Client: My target is the bacterial peptide methionine sulfoxide reductase MsrB: MDKIVKSDEEWRRELSPEAYRITRQHGTERPFSNDRFPKAPGTFRCVACGLPLFDAATKYDSGSGWPSFWKPLSEQVVEETEDRSLGMVRTEVHCARCESHLGHVFPDGPEPTGLRYCINGAALRFEPASESRT

My starting design is a 63-residue minibinder: QPLSPEEKEIKEEILDILTELYEYVDALAAQAKVVGASPEIRKAIERIKKRLKRAIFEVEAIQ

Here is the predicted structure of the unmutated complex.
Amino acid sequence: MDKIVKSDEEWRRELSPEAYRITRQHGTERPFSNDRFPKAPGTFRCVACGLPLFDAATKYDSGSGWPSFWKPLSEQVVEETEDRSLGMVRTEVHCARCESHLGHVFPDGPEPTGLRYCINGAALRFEPASESRT
Amino acid sequence: QPLSPEEKEIKEEILDILTELYEYVDALAAQAKVVGASPEIRKAIERIKKRLKRAIFEVEAIQ
């Protein structure tokens, strides 16, 4: 995957303050604050670089307060890092192209994967299928 | 009456603390499911999450 590399100053100019805090400073948005996406077919893209990350069909209501998906579009669009910041081990998930922090993946998700990709809504931009026509 | 700058700062700090706690408890809920924790423990975790959610909403509503 071709990486996108920008300076911290470039990212700060291009991103809203909240998106910058989440994606570049590893922030977590408040629960129940950024999950008002349309319930329609479409693609969730990285807010920073636009890489397609999740299909709307994999989105589900986990009750956690954050957007949740049971798989990414492919294993190549996200990367994982061990996160020990809460005194426990979690798996951090970030965009494979620009390395923007997205959230975490947990093994308490639904079938078929058993995975819950728990993603900050401020890290995502939704593109309805009607706007992505070829 | 709008909140003073000092009151807004306190409100935001409370919300940050509650969000961190909620995030921690959500991660513990996932871990409890994976290790097959007893129903009593899992119910306690869910009650804590519900109370934290309510606290966040109450603080957010302060104007």
């Amino acid at each position: 995957m071709d990486k996108i590399v920008k300076s911290d100053e470039e990212w700060r100019r291009e991103l809203s303050p909240e998106a910058y805090r989440i994606t570049r400073q590893h922030g977590t948005e408040r629960p129940f604050s950024n999950d008002r996406f349309p319930k329609a077919p479409g693609t969730f893209r990285c807010v920073a670089c636009g890489l397609p990350l999740f299909d709307a069909a994999t989105k589900y209501d986990s009750g956690s307060g954050w957007p949740s998906f049971w798989k990414p579009l492919s294993e190549q669009v996200v990367e994982e890092t061990e996160d020990r910041s809460l005194g426990m081990v979690r798996t951090e998930v970030h965009c494979a192209r620009c390395e923007s922090h997205l959230g975490h993946v947990f093994p308490d998700g639904p079938e078929p994967t058993g995975l819950r990709y728990c993603i900050n809504g401020a890290a995502l931009r939704f593109e309805p299928a009607s706007e992505s026509r070829t | 009456q709008p909140l003073s700058p000092e009151e807004k700062e306190i409100k935001e700090e409370i919300l940050d603390i509650l969000t961190e706690l909620y995030e921690y408890v959500d991660a513990l809920a996932a871990q409890a499911k994976v290790v097959g924790a007893s129903p009593e423990i899992r119910k306690a975790i869910e009650r804590i999450k519900k109370r934290l959610k309510r606290a966040i909403f109450e603080v957010e509503a302060i104007q």

Where do they meet?

Consultant: Binder helix 1 crosses target loops bearing T28 to F32, S64, W66, L86, M88, P107 and D108, plus strand residues R90, F106 and R116. Helix 2 rests against target P31 and F32. Every structure and binding effect here is computed, not measured.

Client: I'll name binder mutations, then their target partners. T19 touches P31, Y24 touches L86 and M88, D26 salt-bridges R116, and E60 grazes R30. Is the T19H, Y24F, D26M, E60Y mutant likely to gain or lose affinity?

Consultant: It is predicted to lose affinity. H19 hydrogen-bonds to target R30, but F24 leaves L86, and M26 trades the salt bridge for contact with S64. Losing that charge pair may be the main cost.

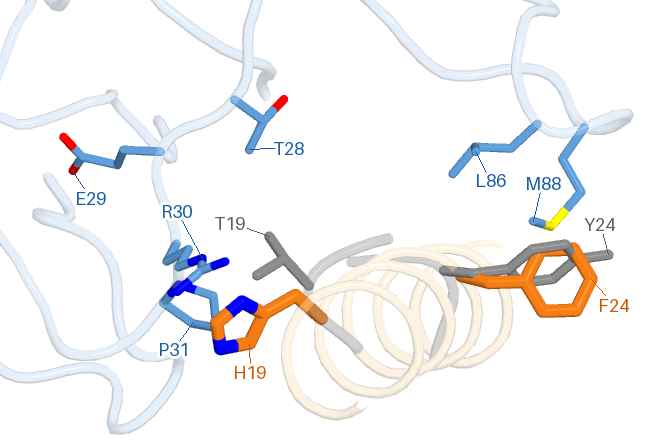
T19H and Y24F near target R30, P31, L86 and M88, with old side chains gray, new ones orange and target residues blue. Each close-up shows one of several predicted models, with close polar atoms joined by dashes; some don't hold up in repeat predictions, and the text doesn't count them.

Client: A27 sits against M88, R90 and F106, and K33 hydrogen-bonds to D108's backbone. With A27M, K33R and Y24F, is binding tightened or loosened?

Consultant: Loosened, by the look of the prediction. F24 and M27 keep their partners. R33 swaps the hydrogen bond for a salt bridge with D108, but lies near target R116, which may repel it.

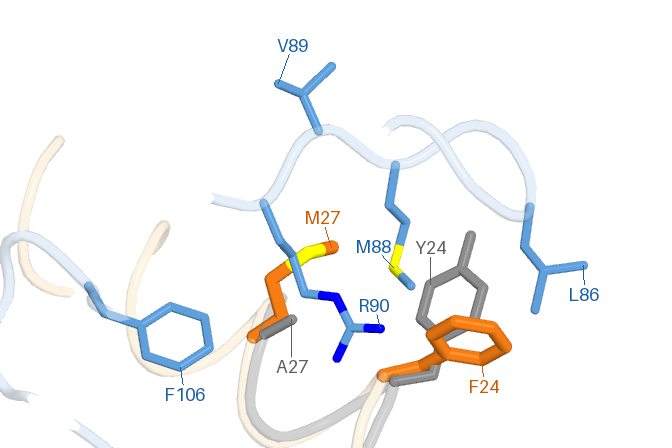
A27M and Y24F near target L86, M88, R90 and F106.

Client: A30 touches F106 and D108, and V34 touches P107. Does A30L, V34W, Y24F, E60H retain, exceed or fall short of the current lead's binding?

Consultant: It is predicted to fall far short. No reliable bound arrangement emerges, so crowding by the larger L30 and W34 is only a guess.

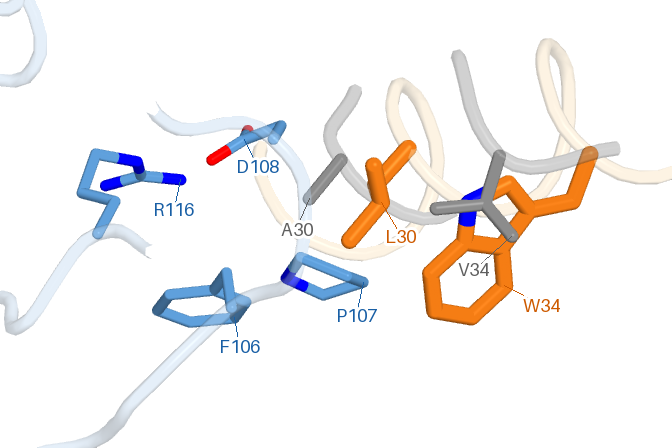
A30L and V34W near target F106, P107 and D108.

Client: F57 on helix 2 leans against F32. Does F57Y, with A27G beside M88, weaken or strengthen the association?

Consultant: It weakens the modelled association. G27 only brushes M88 and F106, and Y57 hardly reaches F32. Glycine removes a contacting methyl group and may also destabilize the helix.

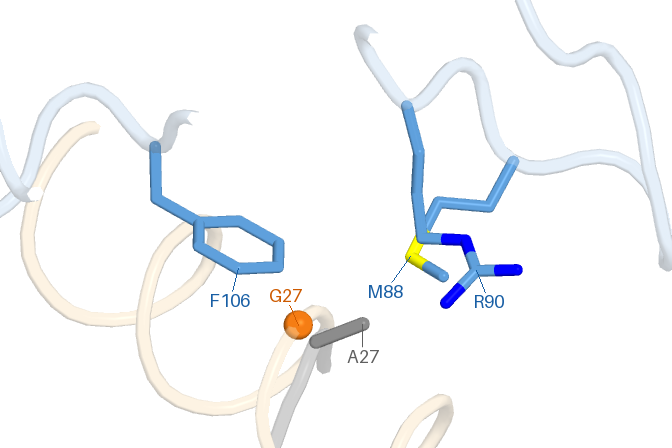
A27G near target M88, R90 and F106.

Client: D26 pairs with R116, and L28 touches M88. Does the D26Q, L28I mutant bind less well?

Consultant: Yes, far less well in the prediction. I28 still touches M88, while Q26 hydrogen-bonds to S64's backbone. That neutral bond seems a poor substitute for the salt bridge.

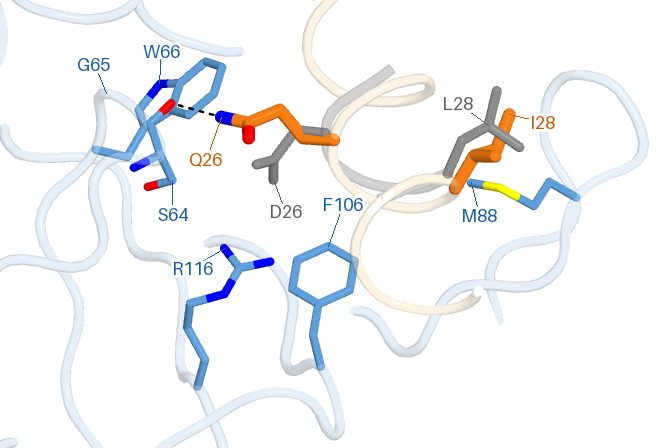
D26Q and L28I near target S64, M88 and R116.

Client: E23 hydrogen-bonds to T28, touches W66 and salt-bridges R90, while K50 has no stable partner. Would E23M, K50R and E60A gain or lose affinity?

Consultant: Likely neither; predicted affinity holds, and the lead stays. M23 keeps only T28 contact, and R50 and A60 have no lasting contacts. The R90 bridge appears dispensable here.

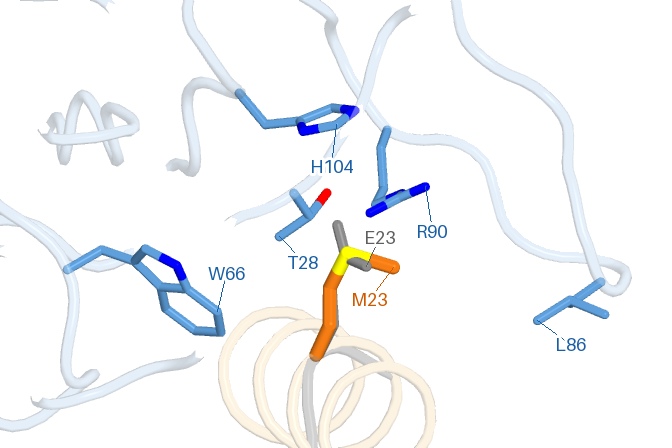
E23M near target T28, W66 and R90.

Client: L15 lies against R30. With L15V, plus E23D and D26L at the salt bridges and F57I beside F32, is binding tightened or loosened?

Consultant: Greatly loosened, as modelled. V15 still touches R30 and D23 still pairs with R90, but I57 only grazes F32. L26 meets S64 and W66 instead of R116, a plausible cause.

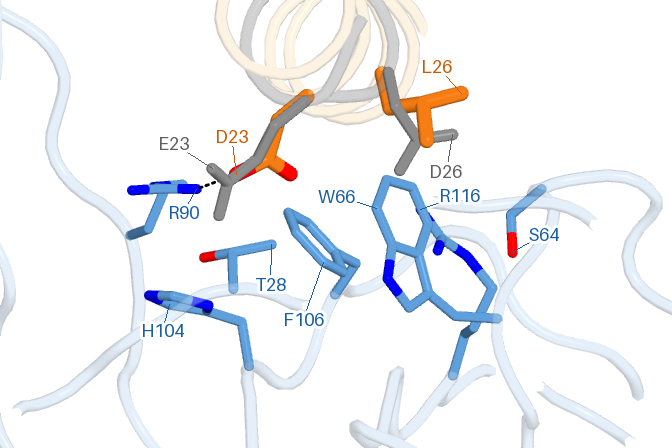
E23D and D26L near target S64, W66, R90 and R116.

Client: Does L15E, A27I, F57S, at the R30, M88 and F32 contacts respectively, match, exceed or fall short of the current lead?

Consultant: Its predicted binding falls short. E15 gains a salt bridge to target R30, but binder E12 loses its own. I27 keeps its partners and S57 lets go of F32, so packing is apparently lost with no net gain in charge pairing.

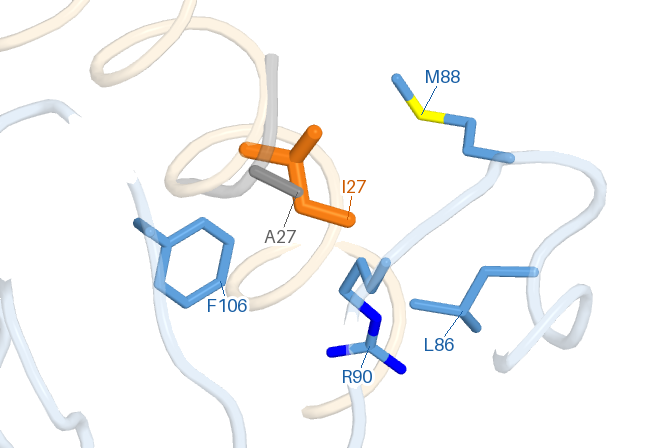
A27I near target M88, R90 and F106.

Client: A30 adjoins F106 and D108, E46 has no stable partner, and E60 skims R30. Do A30S, E46Q and E60Y weaken or strengthen the association?

Consultant: They are predicted to strengthen it, and this becomes the current lead. S30 adds a hydrogen bond to D108, while Y60 lies against R30 and hydrogen-bonds to P31's backbone. Either new hydroxyl could help; their effects aren't separated.

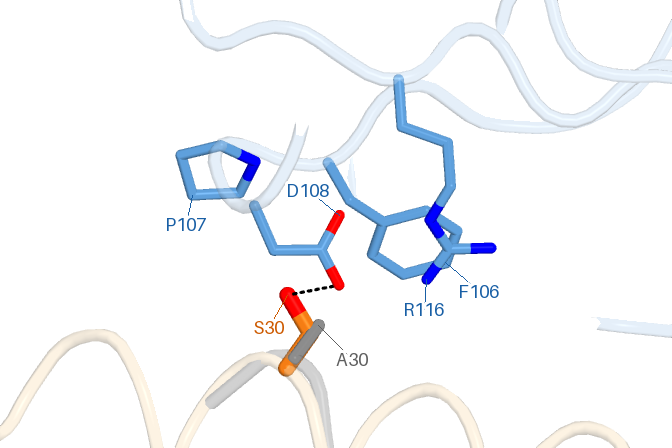
A30S near target F106 and D108.

Client: In this lead, D16 salt-bridges R30, as D26 does R116. Does the D16S, D26S mutant bind less well?

Consultant: Yes, predicted binding is far poorer, with no dependable placement. Removing two acids that face arginines probably removes important anchors.

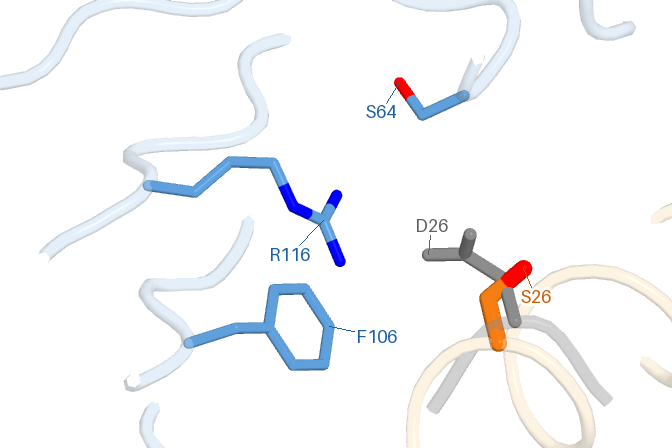
D26S near target S64, F106 and R116.

Client: E12 holds R30 by a salt bridge and a backbone hydrogen bond, E20 touches L86, and E23 pairs with R90. Would E12R, E20L and E23N gain or lose affinity?

Consultant: A loss is expected. R12 keeps only the backbone bond, L20 disengages, and N23 touches only W66. Losing two salt bridges together may explain it.

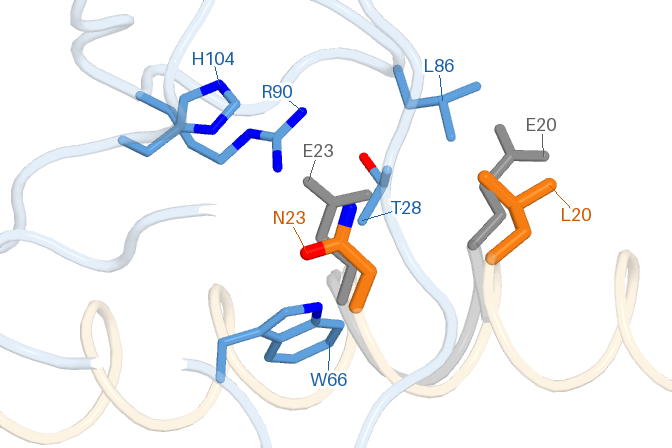
E23N and E20L near target T28, W66, L86 and R90.

Client: K53 rests on F32. With K53R, E12K and L15I beside R30, and E20A beside L86, is binding tightened or loosened?

Consultant: Seemingly neither, as computed, so the lead stays. K12 and A20 disengage and binder D16 loses its bridge, while I15 and R53 keep their partners. New contacts, including binder I56 with R30 and P31, may compensate.

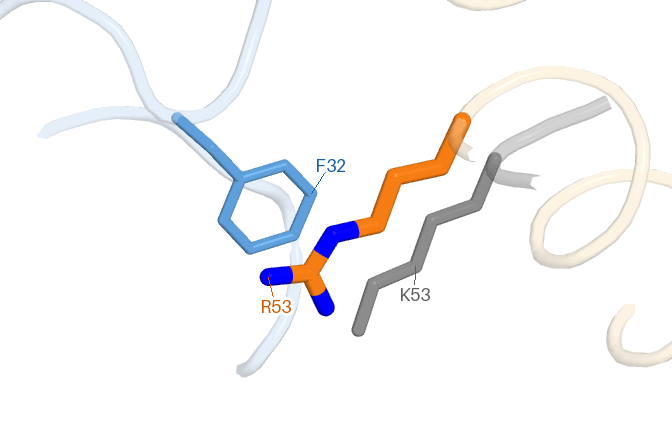
K53R beside target F32.

Client: Y24 now touches just M88, and I45 has no stable partner. Does Y24I with I45V retain, exceed or fall short of the lead's binding?

Consultant: It exceeds it in the prediction, and both mutations carry forward. I24 reaches both L86 and M88, so a branched aliphatic chain may suit this greasy patch. V45 stays off the interface, though it could help indirectly.

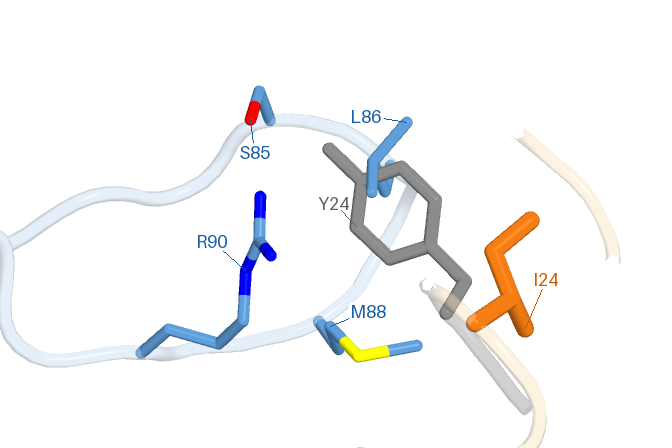
Y24I near target L86 and M88.

Client: I17 has no lasting contact, A27 meets M88, R90 and F106, and F57 meets F32. Do I17V, A27F and F57L weaken or strengthen the association?

Consultant: Neither, as modelled, and they aren't kept. F27 trades F106 for V89, and L57 only skims F32. There seems to be room for a ring at binder position 27.

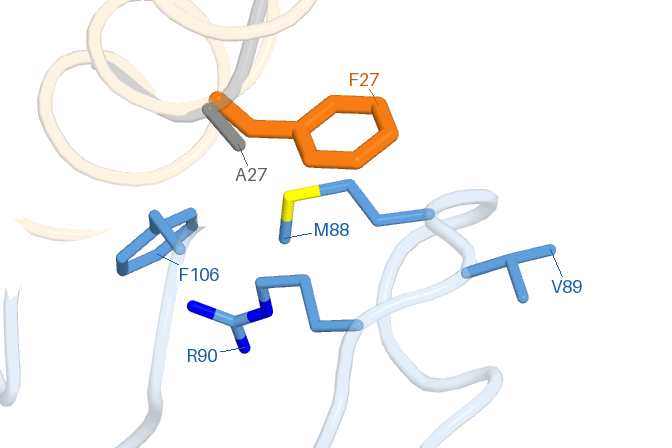
A27F near target M88, V89, R90 and F106.

Client: Y22 touches P31, F32, S64 and W66, and hydrogen-bonds to S64's backbone. Does Y22I, with A27Q and with D16W at the R30 bridge, bind less well?

Consultant: Yes, much less well by prediction. I22 keeps only W66, and W16 scarcely reaches R30. Those losses probably outweigh Q27's new hydrogen bond to V89's backbone.

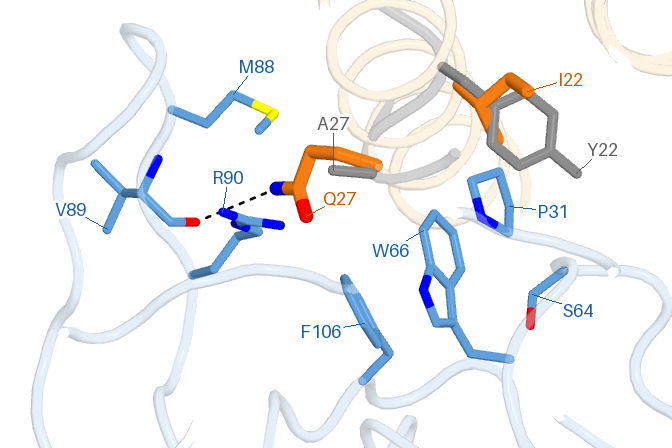
Y22I and A27Q near target P31, W66, M88 and V89.

Client: V35 has no stable partner. Would V35R, with Y22E, A27F and F57L at the contacts just described, gain or lose affinity?

Consultant: A gain is predicted, making this the current lead. E22 keeps P31, F32 and W66 but loses S64, and R35 finds no partner. A27F and F57L appear in an earlier neutral mutant, which points toward Y22E or V35R, but the contacts don't explain the gain.

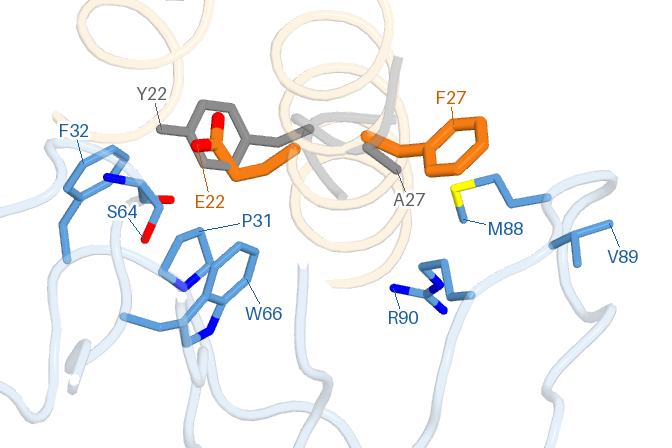
Y22E and A27F near target P31, F32, W66, M88 and R90.

Client: E12 and E23 pair with R30 and R90, E20 touches L86, and F27 touches M88 and R90. With E12M, E20K, E23P and F27N, is binding tightened or loosened?

Consultant: Sharply loosened in the prediction, with no trustworthy bound structure. Three acids disappear, and proline probably disrupts helix 1 in mid-interface.

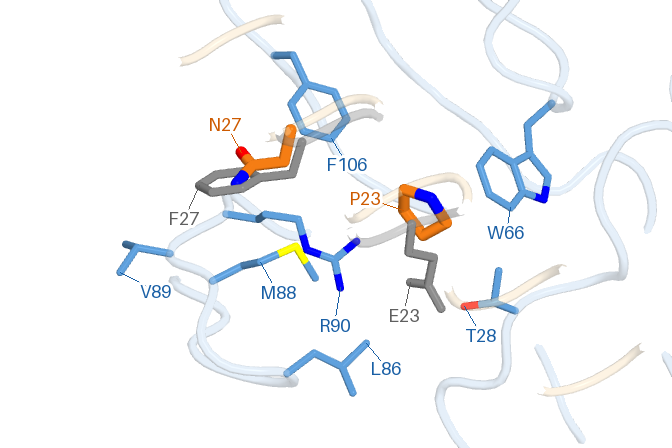
E23P and F27N, laid onto the current lead's pose, near target T28, W66, M88 and R90.

Client: E22 meets P31, F32 and W66, while K53 touches F32 and L57 grazes it. Does E22P, K53L, L57V match, exceed or fall short of the lead?

Consultant: Its computed binding falls far short. L53 and V57 both contact F32, but P22 loses it, and binder T19 and I56 lose P31. Proline may distort the helix and displace its neighbours.

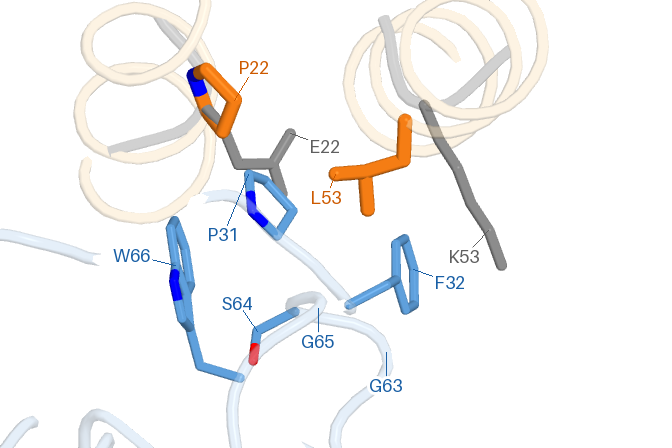
E22P and K53L near target P31, F32 and W66.

Client: E58 has no lasting contact. Does E58K, with E22M beside W66 and F27A beside M88, bind less well?

Consultant: No, about as well by prediction, and the lead stays. M22 and A27 keep the same partners, suggesting that neither the charge at 22 nor the ring at 27 is essential.

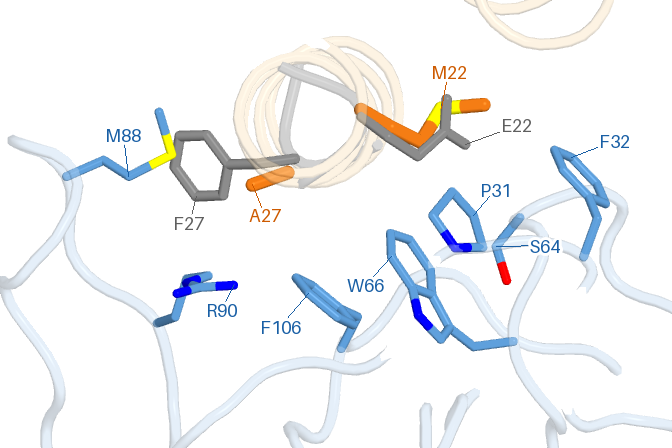
E22M and F27A near target P31, F32, W66, M88 and R90.

Client: Which design is best overall?

Consultant: The one carrying Y22E, Y24I, A27F, A30S, V35R, I45V, E46Q, F57L and E60Y: QPLSPEEKEIKEEILDILTELEEIVDFLASQAKVRGASPEIRKAVQRIKKRLKRAILEVYAIQ

Its interface is confidently modelled, and it is predicted to bind far better than the start.

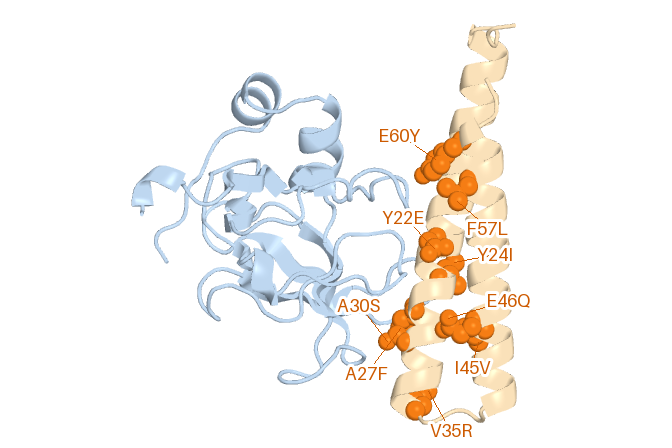
The final complex, target pale blue and binder pale orange, with side chains that differ from the start as orange spheres.

Client: So what does this target want?

Consultant: The predictions favor an acidic helix 1, above all D26 facing target R116: every mutant replacing it fares worse, though none changes it alone. Binder E12 and D16 pair with R30, and E23 with R90, but those bridges can sometimes be spared.

They also favor glutamate or methionine at 22, spanning target P31, F32 and W66, and isoleucine at 24 against M88. Position 27 accepts alanine or phenylalanine. A small hydrogen-bond donor at 30 suits target D108, and tyrosine at 60 suits R30 and P31, although those two arrive together.

Avoid proline or glycine along helix 1's contact face, and be wary of adding bulk at binder positions 30 and 34 together.